Mutating a nanobody against a NUDIX hydrolase

The starting design was a 115-residue nanobody (VHH) that sat across several strands and loops of its target, a NUDIX hydrolase. All structures and binding changes described here were predicted by computation, and none was observed experimentally.

Target sequence: MKYRRKGVSIIDTKKGILVCAIGDTYILPGGGARPWESRKRAAIRELFEETGLNTKKIKYLFKDVGIKWHDYKGRLVRNYSKVFLVDAVGIPRPSHEIRKIGYFNKKSKIKIGEGSKKIIEKYWNEFK

Starting nanobody: QVQLVESGGALVQPGGSLRLSCAASGFTIYYFDMRWYRQAPGKEREWVAGMKQRSDDTSYEDSVKGRFTISRDDARNTVYLQMNSLKPEDTAVYYCNVFLGTDYWGQGTQVTVSS

Modelled complex:
């Protein structure tokens, strides 16, 4: 089992939680931390890279052990994520691997990734 | 809509060669790990080869090293598996795979190596 240190951002807007489409599936913005990089800094960097949003304020909420998946070598991997509540500035736009920006709320019909859904539901139940 | 469509499977004799194709749509393959799997009758699906996102780095299961080559054509959004020196134990349905928050699979293409 290989683990991956990941930083994840929750941006809670009036329209819902900001999420990013990779293919047909929406996920929370975030990504792997570099070896010399904290998961907080990875969350800030990935948010900007994926959406163009700058971080005004950031607060650690909780850690999350992600679902199992396989990398290009066929190795079993899990994300060991820190989840942050982010107050962001700017107008989000998709960049790099992101096709669309979306907002997930209890009325949403978008396809949300199982790992991101778990994180958002914990946020709603325990921190909102 | 995300879709993976494999093609190129055929019946070949031992020692023969085939090139499999995986045409992808709904995402840009460059940004994601792309993988080939195979499933022989009565066996579980097994990883065969992979190509790392944003690079030309590749990796292979031990039994196919030196015989199989994964490659990518970004302009056509297509992944290939060149299979040389085919053996009867390579007989399987071959699947293309990508993880985009969830696993996506093609329908598979049958490769049969038999005299």
């Amino acid at each position: 089992m290989k683990y991956r240190r990941k930083g994840v951002s929750i941006i809670d807007t009036k329209k819902g939680i900001l999420v990013c489409a990779i293919g047909d599936t929406y996920i929370l913005p975030g990504g792997g931390a570099r070896p010399w990089e904290s998961r907080k800094r990875a969350a800030i960097r990935e948010l900007f890279e994926e959406t163009g949003l700058n971080t005004k304020k950031i607060k650690y909420l909780f850690k999350d052990v992600g679902i199992k998946w396989h990398d290009y070598k066929g190795r079993l991997v899990r994300n060991y994520s820190k989840v942050f509540l982010v107050d962001a500035v700017g107008i989000p736009r998709p960049s790099h691997e992101i096709r669309k920006i979306g907002y997930f709320n209890k009325k949403s019909k978008i396809k949300i990734g199982e790992g991101s859904k778990k994180i958002i539901e914990k946020y709603w139940n325990e921190f909102k | 809509q995300v879709q993976l469509v494999e093609s190129g499977g055929a019946l070949v004799q031992p020692g023969g060669s085939l090139r499999l194709s995986c045409a992808a749509s709904g995402f840009t393959i460059y940004y994601f790990d792309m993988r080939w799997y195979r499933q022989a009758p009565g066996k579980e699906r097994e990883w065969v080869a992979g190509m790392k996102q944003r690079s030309d780095d590749t990796s292979y299961e031990d039994s196919v090293k030196g015989r199989f080559t994964i490659s990518r054509d970004d302009a056509r959004n297509t992944v290939y598996l060149q299979m040389n020196s085919l053996k009867p134990e390579d007989t399987a349905v071959y699947y293309c795979n990508v993880f985009l928050g969830t696993d996506y699979w093609g329908q598979g293409t049958q490769v049969t190596v038999s005299s």

Residues are numbered sequentially along each chain, without an antibody numbering scheme. The target's Y72 loop lay against binder D33, R35, W47, K52 and S59, with D33, R35 and W47 hydrogen bonding to the backbone of target H70 to Y72. Binder Y31, F32 and R54 gathered around target E97. In CDR3, F99 met target W69, L100 met target I22, and Y104 hydrogen bonded to target T25. The binder's N-terminus rested on target G23 and D24.

1. With F32K in place, predicted binding fell. In CDR1, F32 had lain against target I22 and E97. The lysine kept the I22 contact and formed a salt bridge with E97, but an exposed ion pair often gains little over hydration, and this one apparently could not replace the broad face of the ring.

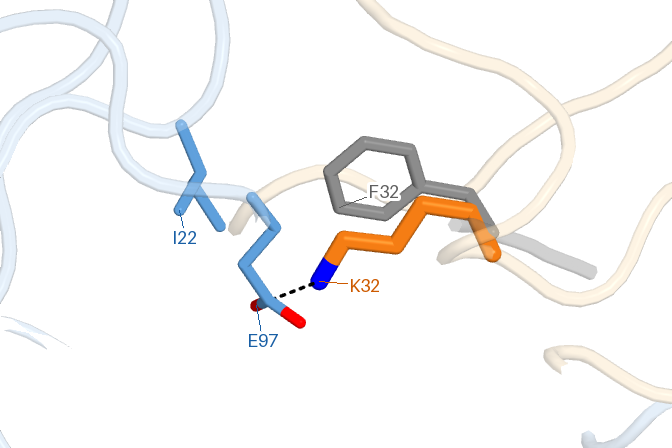
F32K beside target I22 and E97, with the old side chain in gray, the new one in orange and target residues in blue. These views use one predicted model apiece and draw its polar contacts as dashes; the text follows the consensus of the predictions, so the two can differ.

2. The complex bearing G50E was predicted to be far looser than with the current lead, still the starting design. G50, in CDR2, had only grazed target Y72. The variant could not be placed reliably, so its contacts are unknown, but a side chain here probably crowded the Y72 loop.

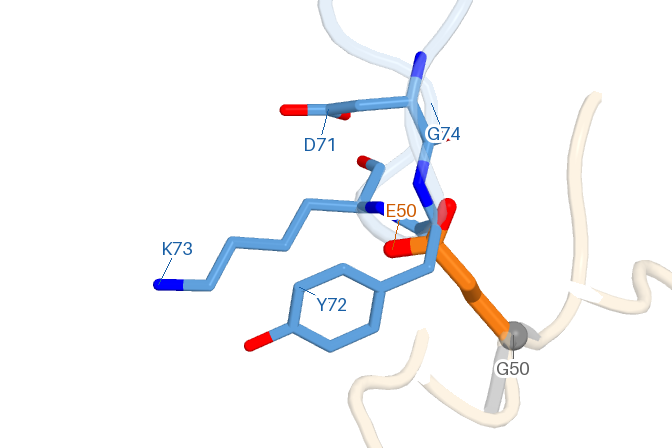
G50E laid onto the earlier design's pose, with target D71, Y72, K73 and G74.

3. Engineering D33Y into the binder gave the target a much looser partner in the model. D33, in CDR1, had touched target Y72 and hydrogen bonded to its backbone. The tyrosine spread over target W69, D71 and Y72 but lost that bond, and binder R35 lost its bond to the target D71 backbone. Wider contact seemed a poor trade for these polar anchors.

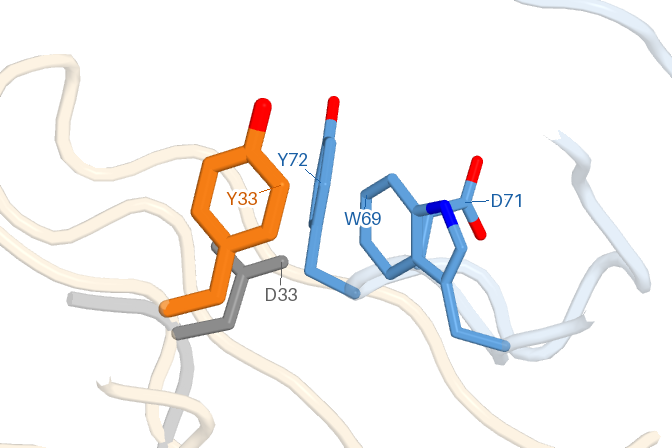
D33Y with target W69, D71 and Y72.

4. F27L lowered predicted binding. F27 had just brushed target G23, and the leucine made no lasting contact. Binder Y104 gained a hydrogen bond to target D24, while binder R35 lost its nonpolar contact with target H70 and its bond to the D71 backbone. The effect looked indirect, perhaps because the ring helped shape CDR1.

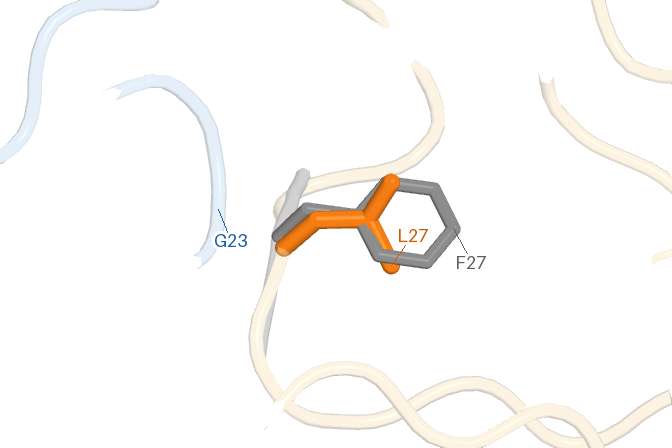
F27L near target G23.

5. The Y31Q complex was likely looser than that of the current lead. The CDR1 tyrosine had rested on target H96 and E97, whereas glutamine scarcely reached E97. Binder D57 gained contact with target Y72, but binder R35 and W47 lost bonds to the target D71 and Y72 backbone, respectively. A flexible amide was presumably a poor substitute for a flat ring.

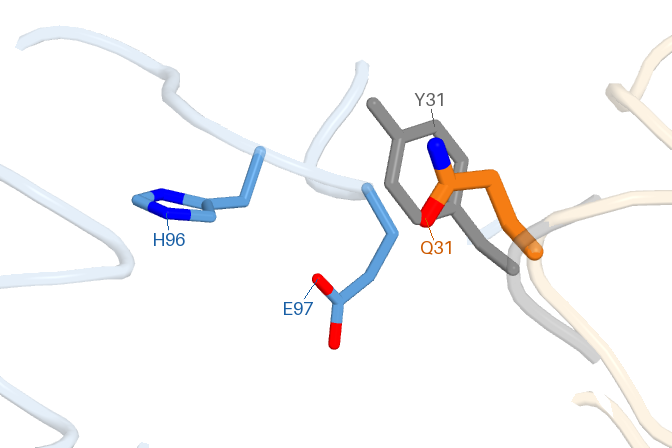
Y31Q with target H96 and E97.

6. R35L made the binder a tighter predicted partner, and this candidate became the current lead. The CDR1 arginine had touched target H70 and Y72 and hydrogen bonded to the backbone of H70 and D71. Leucine gave up those bonds and settled against D71 and Y72, while binder D57 also met Y72. A compact hydrophobe may have suited the tyrosine's surroundings better than a charge that is costly to strip of water.

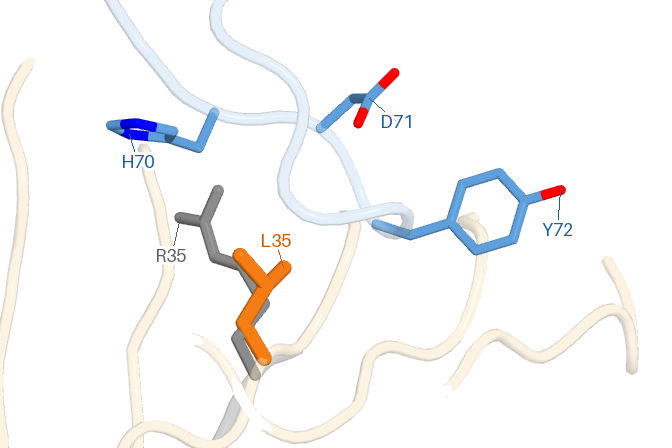
R35L with target H70, D71 and Y72.

7. With G26Q added to the R35L lead, computed binding stayed about level. In that lead, the CDR1 glycine only skimmed target G23 and R99. Glutamine hydrogen bonded to R99 through both backbone and side chain, but such bonds may merely have replaced ones to water. The mutation was not kept.

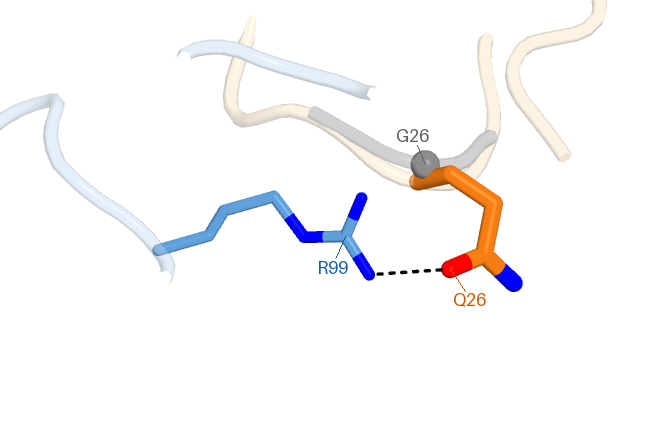
G26Q with target R99.

8. The complex carrying L100V was modelled as looser than that of the current lead. Both side chains touched target I22 from CDR3, and binder Y104 even gained hydrogen bonds to target D24 and K111. The contacts did not explain the loss, although the shorter, β-branched valine may have fitted the loop less well.

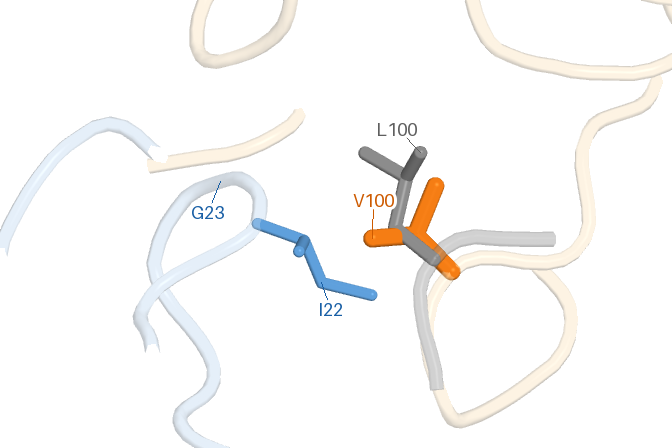
L100V with target I22 and G23.

9. Introducing G101S gave the target a tighter predicted partner, and R35L/G101S became the current lead. The CDR3 glycine had grazed target I22 and I67. Serine also came close to target T25, I27 and G113, though all its contacts were light. It may have filled a little empty space or steadied the loop, but no single interaction accounted for the gain.

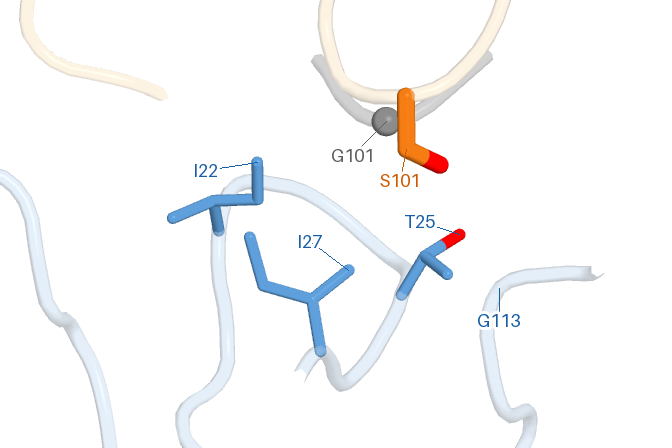
G101S with target I22, T25, I27 and G113.

10. With D33M in place, predicted binding dropped steeply. Like the earlier tyrosine, methionine reached target W69, D71 and Y72 but made no bond to the Y72 backbone. Binder L35 also lost contact with target D71. Two quite different, larger side chains had now given the same result, suggesting that the site needed aspartate's short reach and hydrogen bond.

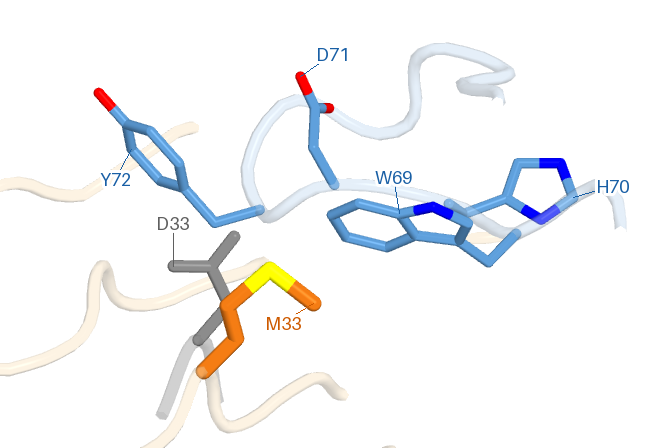
D33M with target W69, H70, D71 and Y72.

11. The R54K complex was likely no different in strength from that of the current lead, which was retained. The CDR2 arginine had formed a salt bridge with target E97, whereas lysine kept the charge but found no stable partner. That bridge evidently contributed little.

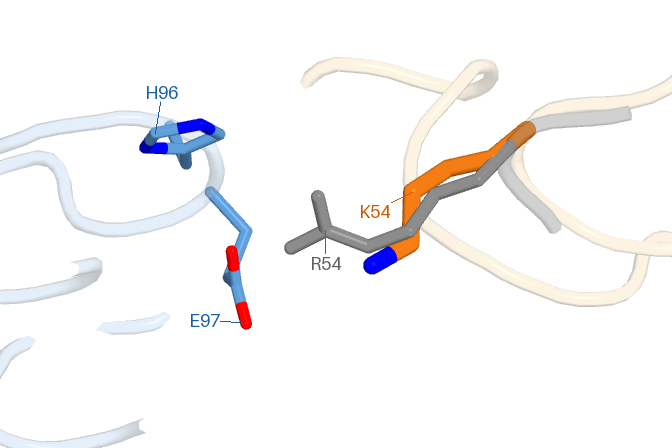
R54K near target H96 and E97.

12. Y31F left the binder an essentially unchanged partner in the prediction and was not carried forward. Phenylalanine lay against target H96 and E97 just as tyrosine had. Taken with Y31Q, this suggested that the ring mattered and its hydroxyl was dispensable.

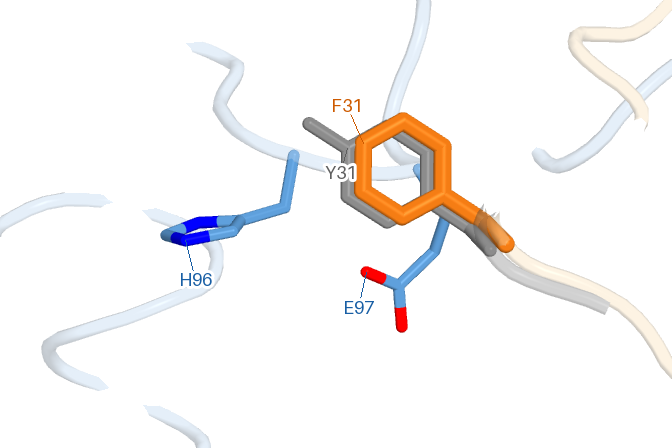
Y31F with target H96 and E97.

13. With K52L, modelled binding held about steady, so the lead stayed the same. Lysine and leucine both contacted target Y72 from CDR2, and binder D57 gained a hydrogen bond to that tyrosine. Lysine had probably been contributing through its aliphatic stem, which leucine could mimic.

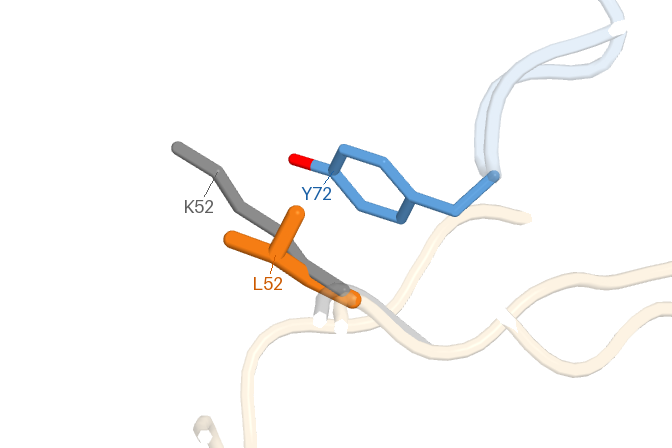
K52L with target Y72.

14. The complex bearing G50L was predicted to be much looser than that of the current lead. Where glycine had sat just at the edge of target Y72, leucine left the binder without a dependable placement. Since an acidic and a hydrophobic residue had behaved alike, bulk was the likelier cause than charge.

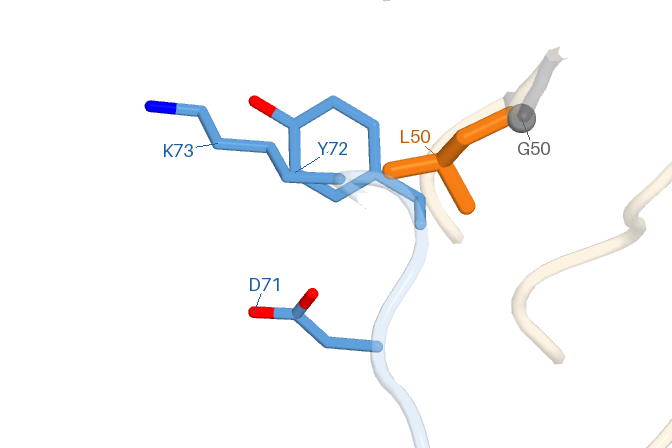
G50L laid onto the earlier design's pose, with target D71, Y72 and K73.

15. Putting Y31T into the binder made it a looser predicted partner. Threonine lost the tyrosine's contact with target H96 and hardly touched E97. Binder F32 also came away from target I22, and a new hydrogen bond from binder Y104 to target D24 did not compensate. This again pointed to a need for a ring at position 31.

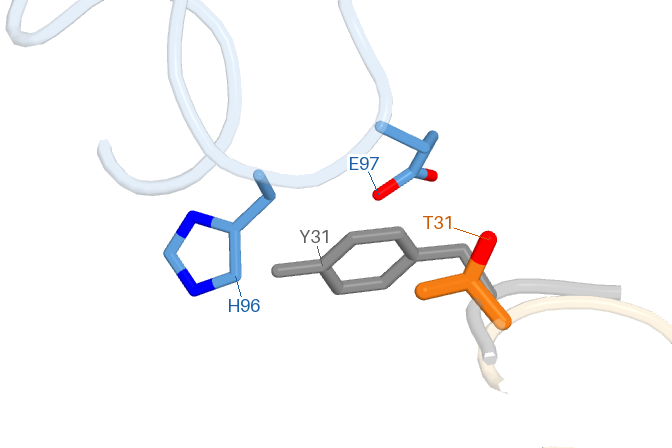
Y31T with target H96 and E97.

16. With F99L in place, computed binding fell sharply. In the current lead, this CDR3 phenylalanine spanned target I67 and W69, but leucine reached only W69. Binder L100 gained contact with target I22 and binder S101 bonded to and rested against target T25, while binder L35 lost target D71. The larger aromatic surface seemed necessary to cover this hydrophobic patch.

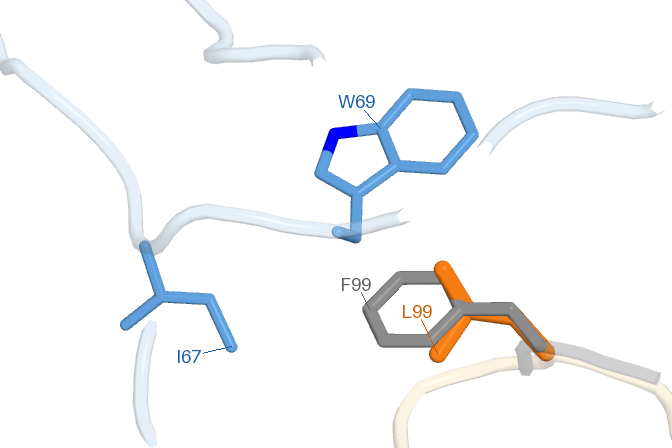
F99L with target I67 and W69.

17. The F32L complex was likely looser than that of the current lead. Leucine held neither of the ring's contacts, with target I22 and E97. Binder L100 picked up I22, but binder V2 lost its nonpolar contacts with target G23 and D24. As neither lysine nor leucine had matched it, phenylalanine's shape appeared to matter beyond simple hydrophobicity.

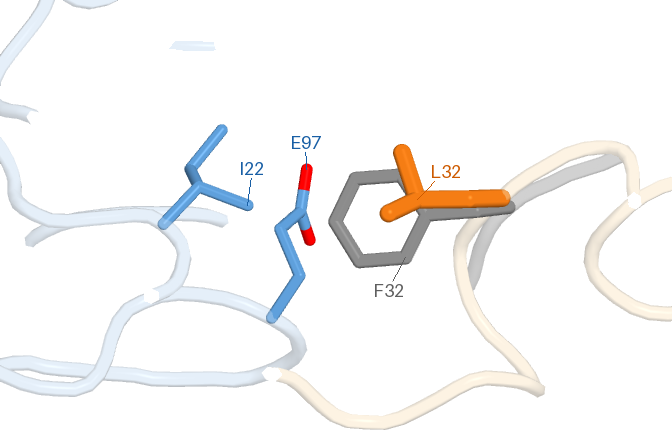
F32L with target I22 and E97.

18. S101N gave the target a partner of about the same predicted strength and was not kept. In place of serine's scattered light contacts, asparagine sat more firmly against target I27, and binder L100 gained target I22. The position seemed to accept either small polar residue.

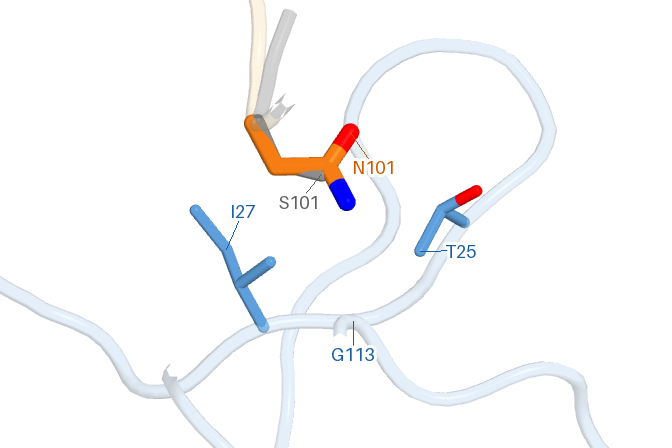
S101N with target T25, I27 and G113.

The best design overall was R35L/G101S. It was predicted to bind far better than the starting design, and its interface was modelled with confidence.

Final nanobody: QVQLVESGGALVQPGGSLRLSCAASGFTIYYFDMLWYRQAPGKEREWVAGMKQRSDDTSYEDSVKGRFTISRDDARNTVYLQMNSLKPEDTAVYYCNVFLSTDYWGQGTQVTVSS

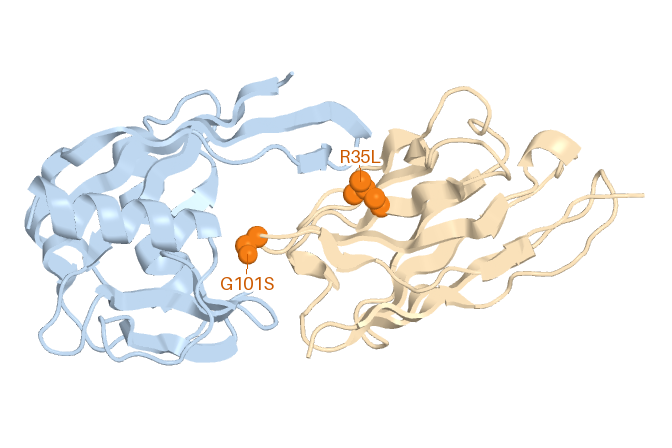
The final complex, with the target in pale blue, the binder in pale orange and the side chains changed from the start as orange spheres.

The predictions favored a binder that fitted closely around target Y72. That meant keeping D33 to hydrogen bond with the target backbone, leaving G50 without a side chain, and using leucine over arginine at 35. Position 52 accepted lysine or leucine. Binder W47, D57 and S59 completed this site but were never mutated.

Elsewhere, the predictions favored aromatic rings on the binder: F99 against target I67 and W69, F32 against target I22 and E97, and tyrosine or phenylalanine at 31 against target H96 and E97. They also preferred phenylalanine to leucine at 27, leucine to valine at 100, and a small polar residue to glycine at 101. The changes to avoid were added bulk at 33 or 50 and loss of the rings, above all at 99. Polar contacts with target E97 and R99 made little predicted difference and did not substitute for a good fit.